The target is prefoldin subunit 1 from fungi, part of a chaperone that handles newly made proteins. The site combines a pair of strands with the helices beside them, and a 65-residue minibinder meets it with a helix and strands of its own.

Target sequence: MSMNNEALQKVFQEISQKKAFAEQQLVIVRQQKVARTREGRMLQLTASEVSSLPSDTKVYEGVGKMFVCTPIPDVQNRLKAESEALTKEMANLEKKEDYLEKTYTNSKNSLEQVLKGAS

Starting binder: PALEAEIAADASDDEVEAAAVEALRRYGGYGADALADEPDGSPYYYIVYKDGNTLHFLFRFRRPR

This is the structural model for those sequences.
């Protein structure tokens, strides 16, 4: 096998860039998971308080720059739908995190092998 | 804690809606969450109800644009 210093340096750079990208994406995904977890807690607290209201309570939802009087059952259905969408988003974030962690580990191991082969 | 505002106990729907808008203008969208200031301008979504002389604001999660 013949590989000059320029070819070796290019391979090292490409793997290093892949590792660095995975690291950067992991920070973003983990921040998104924290944010979605907080939103889930707030959504659940909101749903709980709405469920404790007397059935004749008028509730107003913010829509754009205004509020609109909305029946409690419609609010409850919307909160449930949003909770389900949030659960799905969290599952997707966990899959993305797992993929990125594997990419990071594989890139790290590949860099170590390139360094051993060069020395 | 939850955002609250004063309101007349017999306030009409229009009066409640106007008071809710004014209360949110004062808070600038900073009400319930450390993520309230996201730079992409995503709207926050609030639920308001009246209990006697108090408007209670419940904060819904911010929707991705």
């Amino acid at each position: 096998m013949s590989m000059n210093n320029e070819a070796l340096q290019k391979v090292f750079q490409e793997i290093s860039q892949k590792k660095a990208f995975a690291e950067q994406q992991l920070v973003i995904v983990r921040q998104q998971k924290v944010a979605r977890t907080r939103e889930g807690r707030m959504l659940q607290l909101t749903a709980s308080e709405v469920s404790s209201l007397p059935s004749d309570t008028k509730v107003y939802e913010g829509v754009g720059k205004m509020f609109v009087c909305t029946p409690i059952p419609d609010v409850q259905n919307r909160l449930k739908a949003e909770s389900e969408a949030l659960t799905k988003e969290m599952a997707n974030l966990e899959k993305k995190e797992d993929y990125l962690e594997k990419t990071y580990t594989n890139s790290k191991n590949s860099l170590e092998q390139v360094l051993k082969g060069a020395s | 804690p939850a955002l609250e505002a004063e309101i007349a106990a017999d306030a009409s729907d229009d009066e409640v809606e106007a008071a809710a808008v004014e209360a949110l203008r004062r808070y600038g969208g900073y009400g319930a969450d450390a993520l309230a200031d996201e730079p992409d301008g995503s709207p926050y979504y609030y639920i308001v109800y009246k209990d006697g002389n108090t408007l209670h604001f419940l904060f819904r999660f911010r929707r991705p644009r």

Every structure and binding outcome here is a computed prediction, with no experimental measurement behind it. Substitutions are always in the binder, and each mutant is built from, and compared with, the best design so far.

Problem. Binder L58 packs against target T46 and E49. Binder R60 forms salt bridges with target E61 and E82 and touches R78 and L79. Choose one label for L58G/R60F: beneficial, detrimental, or neutral.

Solution. Detrimental, by prediction. F60 packs on target L43, L79 and E82, but G58 only grazes T46. Removing the leucine side chain plausibly costs packing, though either substitution could be responsible.

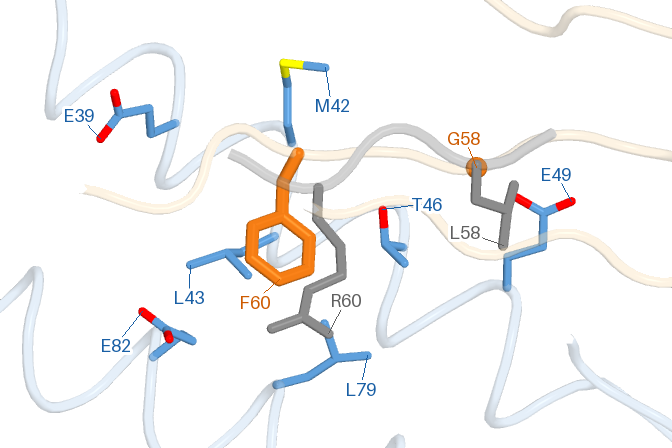
L58G/R60F near target L43, T46, E49, L79 and E82, with old side chains gray, new ones orange and target residues blue. Only one of the repeated predictions is pictured each time, with dashes for its possible hydrogen bonds; the description keeps to bonds found in a majority of the models.

Problem. Binder V21, in the first helix, rests on target F67, and R60 has its two salt bridges. Say whether V21A/R60E raises binding.

Solution. It doesn't; predicted binding is about flat. A21 has no steady contact, and E60 merely brushes target M42. The salt bridges may be worth less than they appear, perhaps because R60 also sits near the positive target R78.

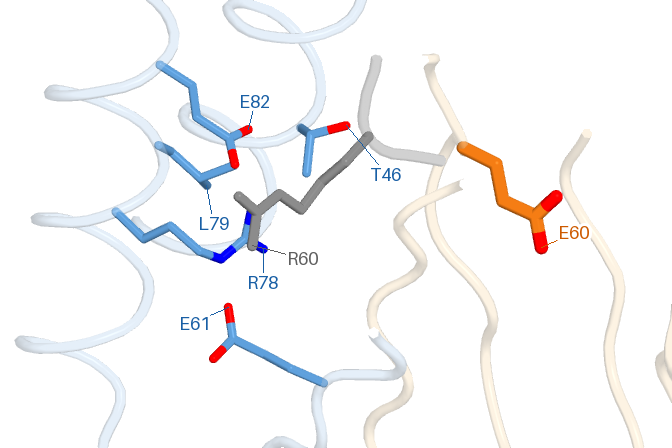
R60E near target E61, R78 and E82.

Problem. Binder V48 hydrogen-bonds backbone to backbone with target Y60 and packs on F67, while L58 lies on target T46 and E49. Comment on whether V48I/L58T favours or disfavours binding.

Solution. It disfavours predicted binding. The mutant cannot be placed on the target with confidence, so there are no reliable contacts to explain why.

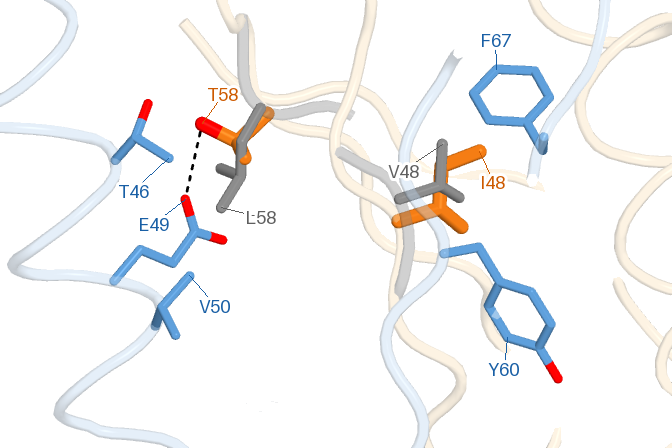
V48I/L58T near target T46, E49, Y60 and F67.

Problem. Binder D13 forms a salt bridge with target K58 and both hydrogen-bonds to and packs on Y60. Binder L58 touches target T46 and E49. Does D13T/L58V strengthen the binder's hold?

Solution. No, modelled binding gets weaker. V58 keeps the leucine's partners, but T13 only skims target K58, Y60 and C69. Losing the aspartate's charge and hydrogen bond is a likely cause.

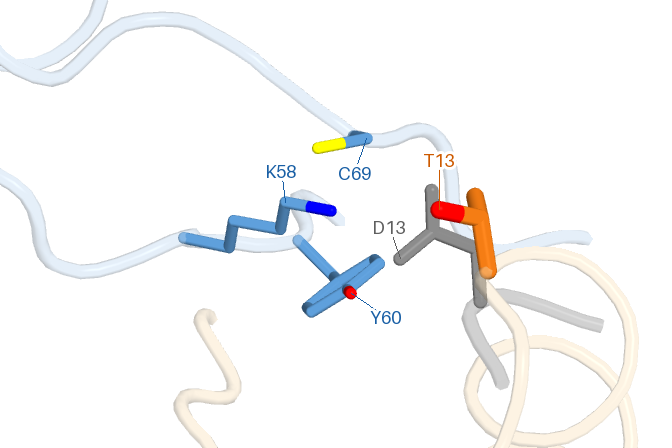
D13T near target K58, Y60 and C69.

Problem. Binder A20, in the first helix, touches target F67, while loop residue R65 has no steady contact. Tell me if A20I/R65K compromises binding.

Solution. It doesn't; predicted binding strengthens, and this becomes the best design so far. I20 reaches both target Y60 and F67, and binder K50 gains a backbone hydrogen bond with target K58, although V21 leaves F67. K65 makes no steady contact, so the larger hydrophobic side chain against two aromatic rings is the likelier, though untested, explanation.

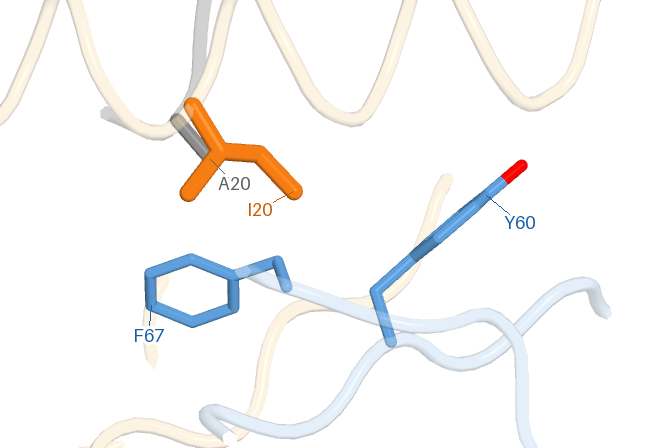
A20I near target Y60 and F67.

Problem. Binder E17 packs on target Y60, F67 and V68 and hydrogen-bonds to the C69 backbone. Binder R60 bridges to target E61 and E82. Statement: E17W/R60Y would impair recognition of the target. True?

Solution. True, recognition is predicted to suffer. W17 keeps only target F67, Y60 of the binder packs without salt bridges, and the K50 backbone bond disappears. Tryptophan probably cannot replace glutamate as an acceptor for the target backbone.

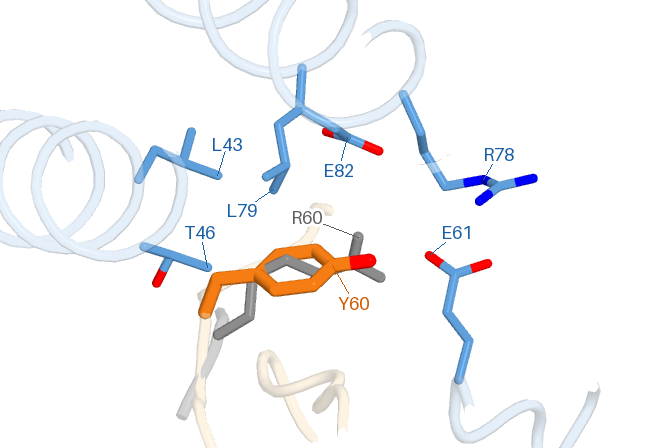
R60Y near target L43, E61, L79 and E82.

Problem. Binder A36 has no steady contact, and Y46 packs on target F67. Is A36S/Y46F beneficial, detrimental, or neutral?

Solution. Neutral in the prediction. S36 stays out of contact and F46 still meets target F67, suggesting that the ring does the work and the hydroxyl is dispensable.

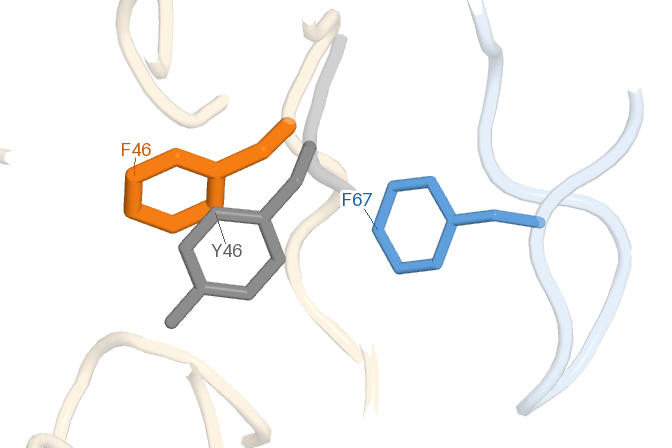
Y46F near target F67.

Problem. Binder D13 engages target K58, Y60 and C69, whereas R62 has no steady partner. Say whether D13G/R62I raises binding.

Solution. It doesn't; it lowers predicted binding sharply. G13 hardly reaches target Y60, I62 finds no partner, and binder E17 and K50 lose their hydrogen bonds to the target backbone. D13 may steady this whole end of the interface, and glycine may also loosen the helix.

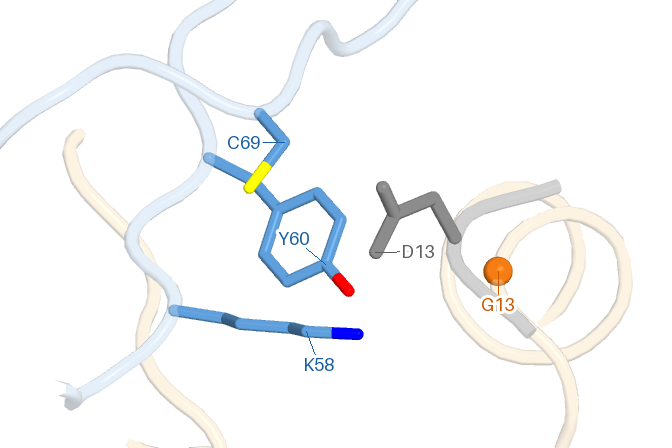
D13G near target K58, Y60 and C69.

Problem. Binder E17 lies on target Y60, F67 and V68 and bonds to C69. Binder R63 has no steady contact. Does E17L/R63K favour or disfavour binding?

Solution. It disfavours binding in the model. L17 touches only target F67, and K63 remains unengaged. Binder D13 loses packing and K50 its backbone bond, so the glutamate's hydrogen bond seems to support its neighbours.

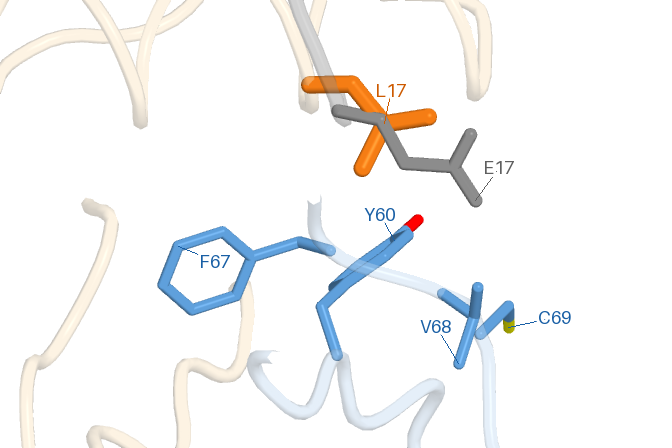
E17L near target Y60, F67, V68 and C69.

Problem. Binder E17 bonds to the target C69 backbone, and strand residue I47 packs on target V75 and L79. Does E17H/I47Y strengthen the hold on the target?

Solution. No, predicted binding gets far weaker. H17 touches target Y60 and F67 but loses the hydrogen bond. Y47 adds target V59 and E61, yet the binder shifts and its V48 leaves F67. The ring may be too bulky, compounding the loss at position 17.

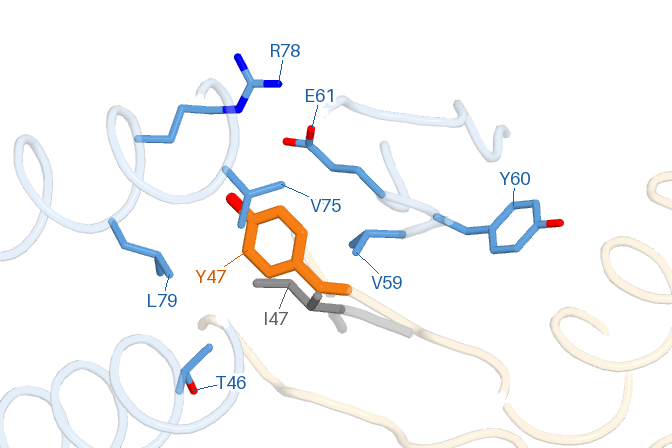
I47Y near target V59, E61, V75 and L79.

Problem. Binder I47 rests on target V75 and L79, and loop residue P64 has no steady contact. Tell me if I47F/P64F compromises binding.

Solution. Yes, computed binding is compromised. F47 keeps both partners and adds target E61, while F64 stays unengaged. The contacts don't explain the decline, though both aromatics tried at 47 appear in poorer mutants.

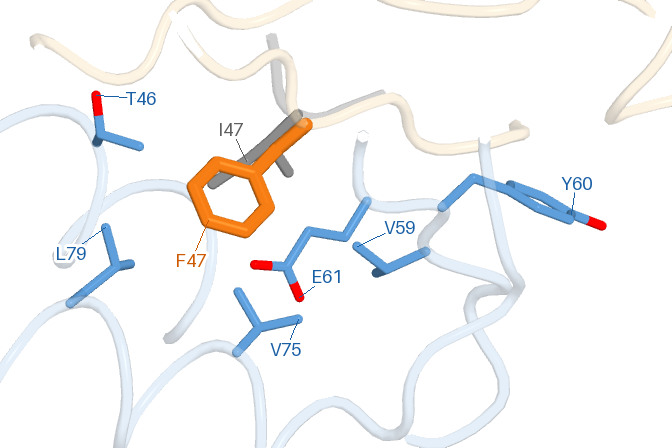
I47F near target E61, V75 and L79.

Problem. Binder E17 contacts target Y60, F67, V68 and C69, and R62 has no steady partner. Statement: E17L/R62Y would impair recognition. True?

Solution. True, according to the prediction. L17 packs on target Y60 and F67 without the C69 bond, and Y62 adds no steady contact. Binder D13 and K50 lose the same contacts as with E17L/R63K, which points to the shared substitution.

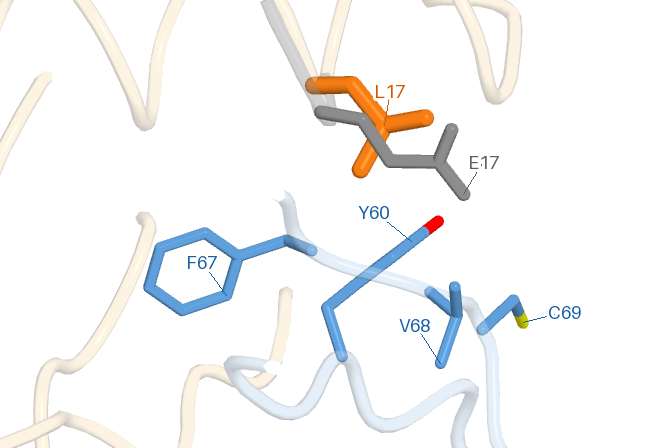
E17L beside target Y60, F67, V68 and C69.

Problem. Binder F59 makes a backbone hydrogen bond to target T46, and R63 has no steady contact. Choose a label for F59P/R63Y: beneficial, detrimental, or neutral.

Solution. Beneficial, by prediction, and both substitutions are carried forward. P59 keeps the T46 bond and packs on target M42, while Y63 just grazes E82. Proline may hold the backbone in a suitable shape, but the two effects cannot be separated.

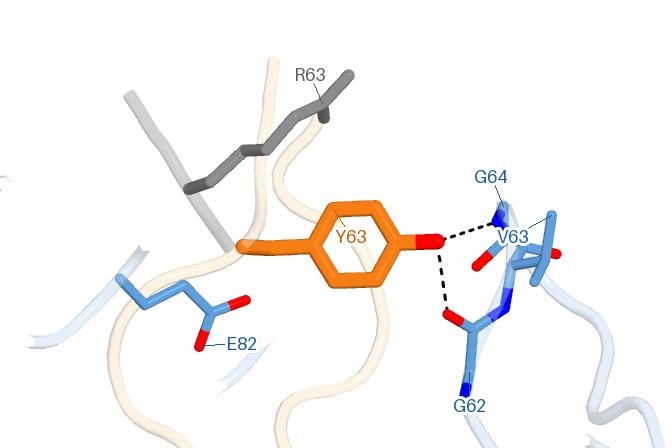
R63Y near target G62, V63, G64 and E82, with the old binder laid onto the new pose.

Problem. Binder V16 packs on target Y60, and I20 on Y60 and F67. Say whether V16T/I20K raises binding.

Solution. It doesn't; predicted binding falls steeply, and no reliable pose emerges. Putting a hydroxyl and a charge against this aromatic patch probably spoils its hydrophobic packing.

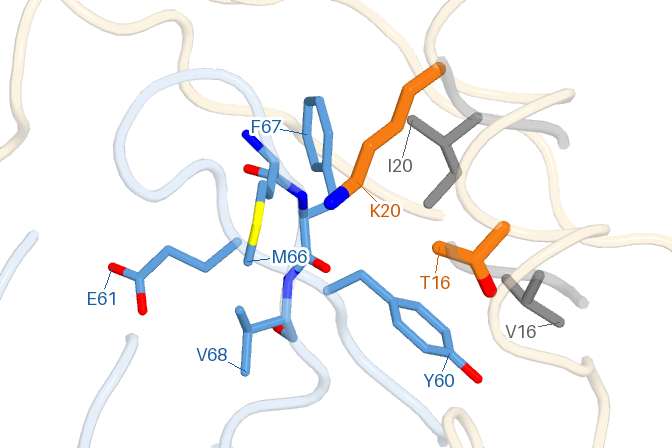
V16T/I20K near target Y60 and F67, with the mutant laid onto the earlier design's pose.

Problem. Binder V16 touches target Y60, while loop residue P43 has no steady contact. Comment on whether V16L/P43Q favours or disfavours binding.

Solution. It strongly disfavours predicted binding. L16 still meets target Y60 and Q43 stays unengaged, but binder D13 and E17 both lose packing. The longer leucine may push the helix away, or losing proline may alter the loop.

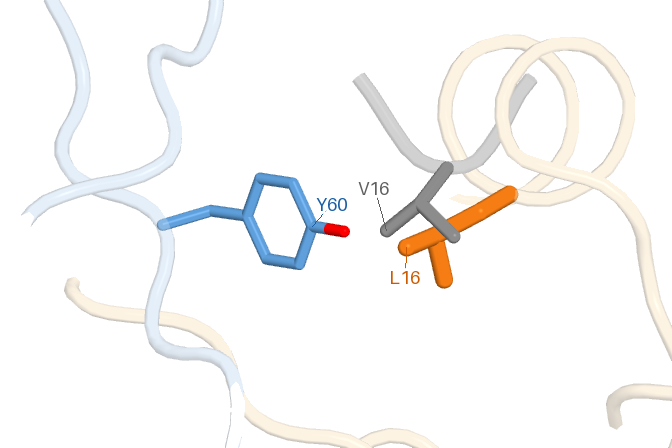
V16L near target Y60.

Problem. Binder Y44 packs on target K65 and F67, and L58 on target T46 and E49. Does Y44F/L58K strengthen the binder's hold?

Solution. No, modelled binding stays roughly where it was. F44 adds target G62, G64 and M66, and K58 of the binder keeps its packing and forms a salt bridge with target E49. Binder R60 loses some packing, which may offset these gains.

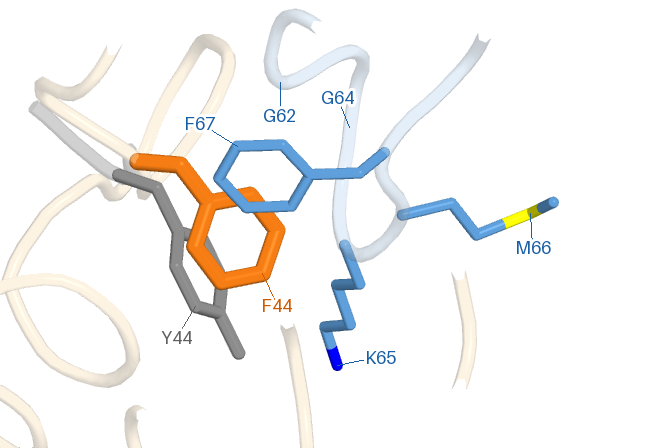
Y44F near target G62, G64, K65, M66 and F67.

Problem. Binder D37, in the second helix, only brushes target K65, and Y45 has no steady contact at this stage. Tell me if D37A/Y45E compromises binding.

Solution. It doesn't; it strengthens predicted binding, and both substitutions are kept. Neither new residue holds a steady contact. Instead, binder R62 hydrogen-bonds to the target G62 backbone, and Y63 bonds to and packs on target R36. The effect looks indirect, perhaps a resettling of the binder's tail.

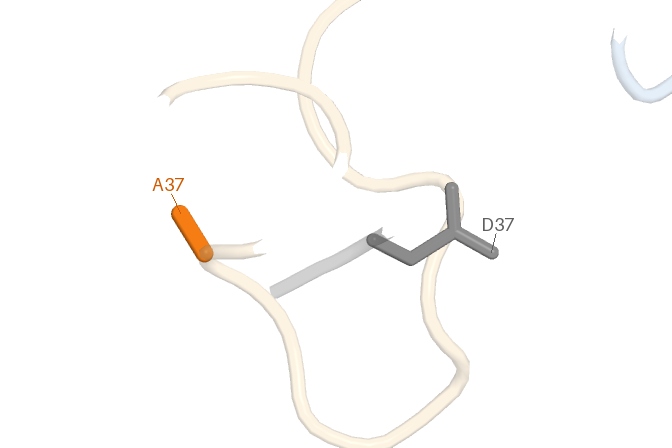
D37A, with the old binder laid onto the new pose and no target residue close enough to draw.

Problem. Binder D13 forms a salt bridge with target K58, and R60 with target E61 and E82. Statement: D13H/R60Y would impair recognition. True?

Solution. True, predicted recognition is impaired. H13 keeps the hydrogen bond to target Y60, and the new tyrosine packs on target R78, L79 and E82, but neither forms a salt bridge. Binder R62 and Y63 also lose their bonds to target G62 and R36. Since R60E was tolerated, the missing charge at 13 is a reasonable suspect, though a ring at 60 may contribute.

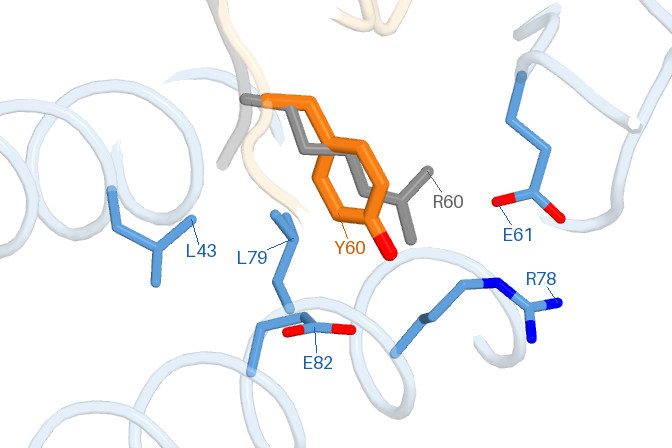
R60Y near target E61, R78, L79 and E82.

The best design overall carries A20I/D37A/Y45E/F59P/R63Y/R65K. It is predicted to bind far better than the starting binder, with a confidently modelled interface.

Final binder: PALEAEIAADASDDEVEAAIVEALRRYGGYGADALAAEPDGSPYEYIVYKDGNTLHFLPRFRYPK

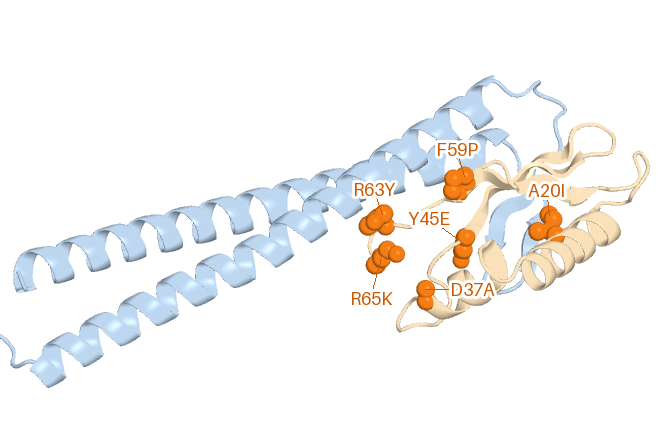
The final complex, with the target pale blue, the binder pale orange and side chains changed from the start as orange spheres.

What, then, does this target want? The predictions favour hydrophobic cover over target Y60 and F67, from binder V16, I20, L24, V48 and an aromatic ring at 46. Beside that patch they favour two acidic residues, D13 for target K58 and Y60, and E17 for the C69 backbone. Binder V48 and K50 pair with the target strand through their backbones, with I47 packing alongside.

Against the target helices, the predictions favour a long side chain at binder 58, leucine or lysine, with P59 and F61 on target M42 and Y63 reaching target R36 and E39. The salt bridges of binder R60 appear negotiable.

Because substitutions came in pairs, each warning is an inference, but the predictions argue against losing the acid at 13 or 17, making 16 and 20 polar, enlarging 16, shortening 58, or placing aromatic rings at 47 or 60.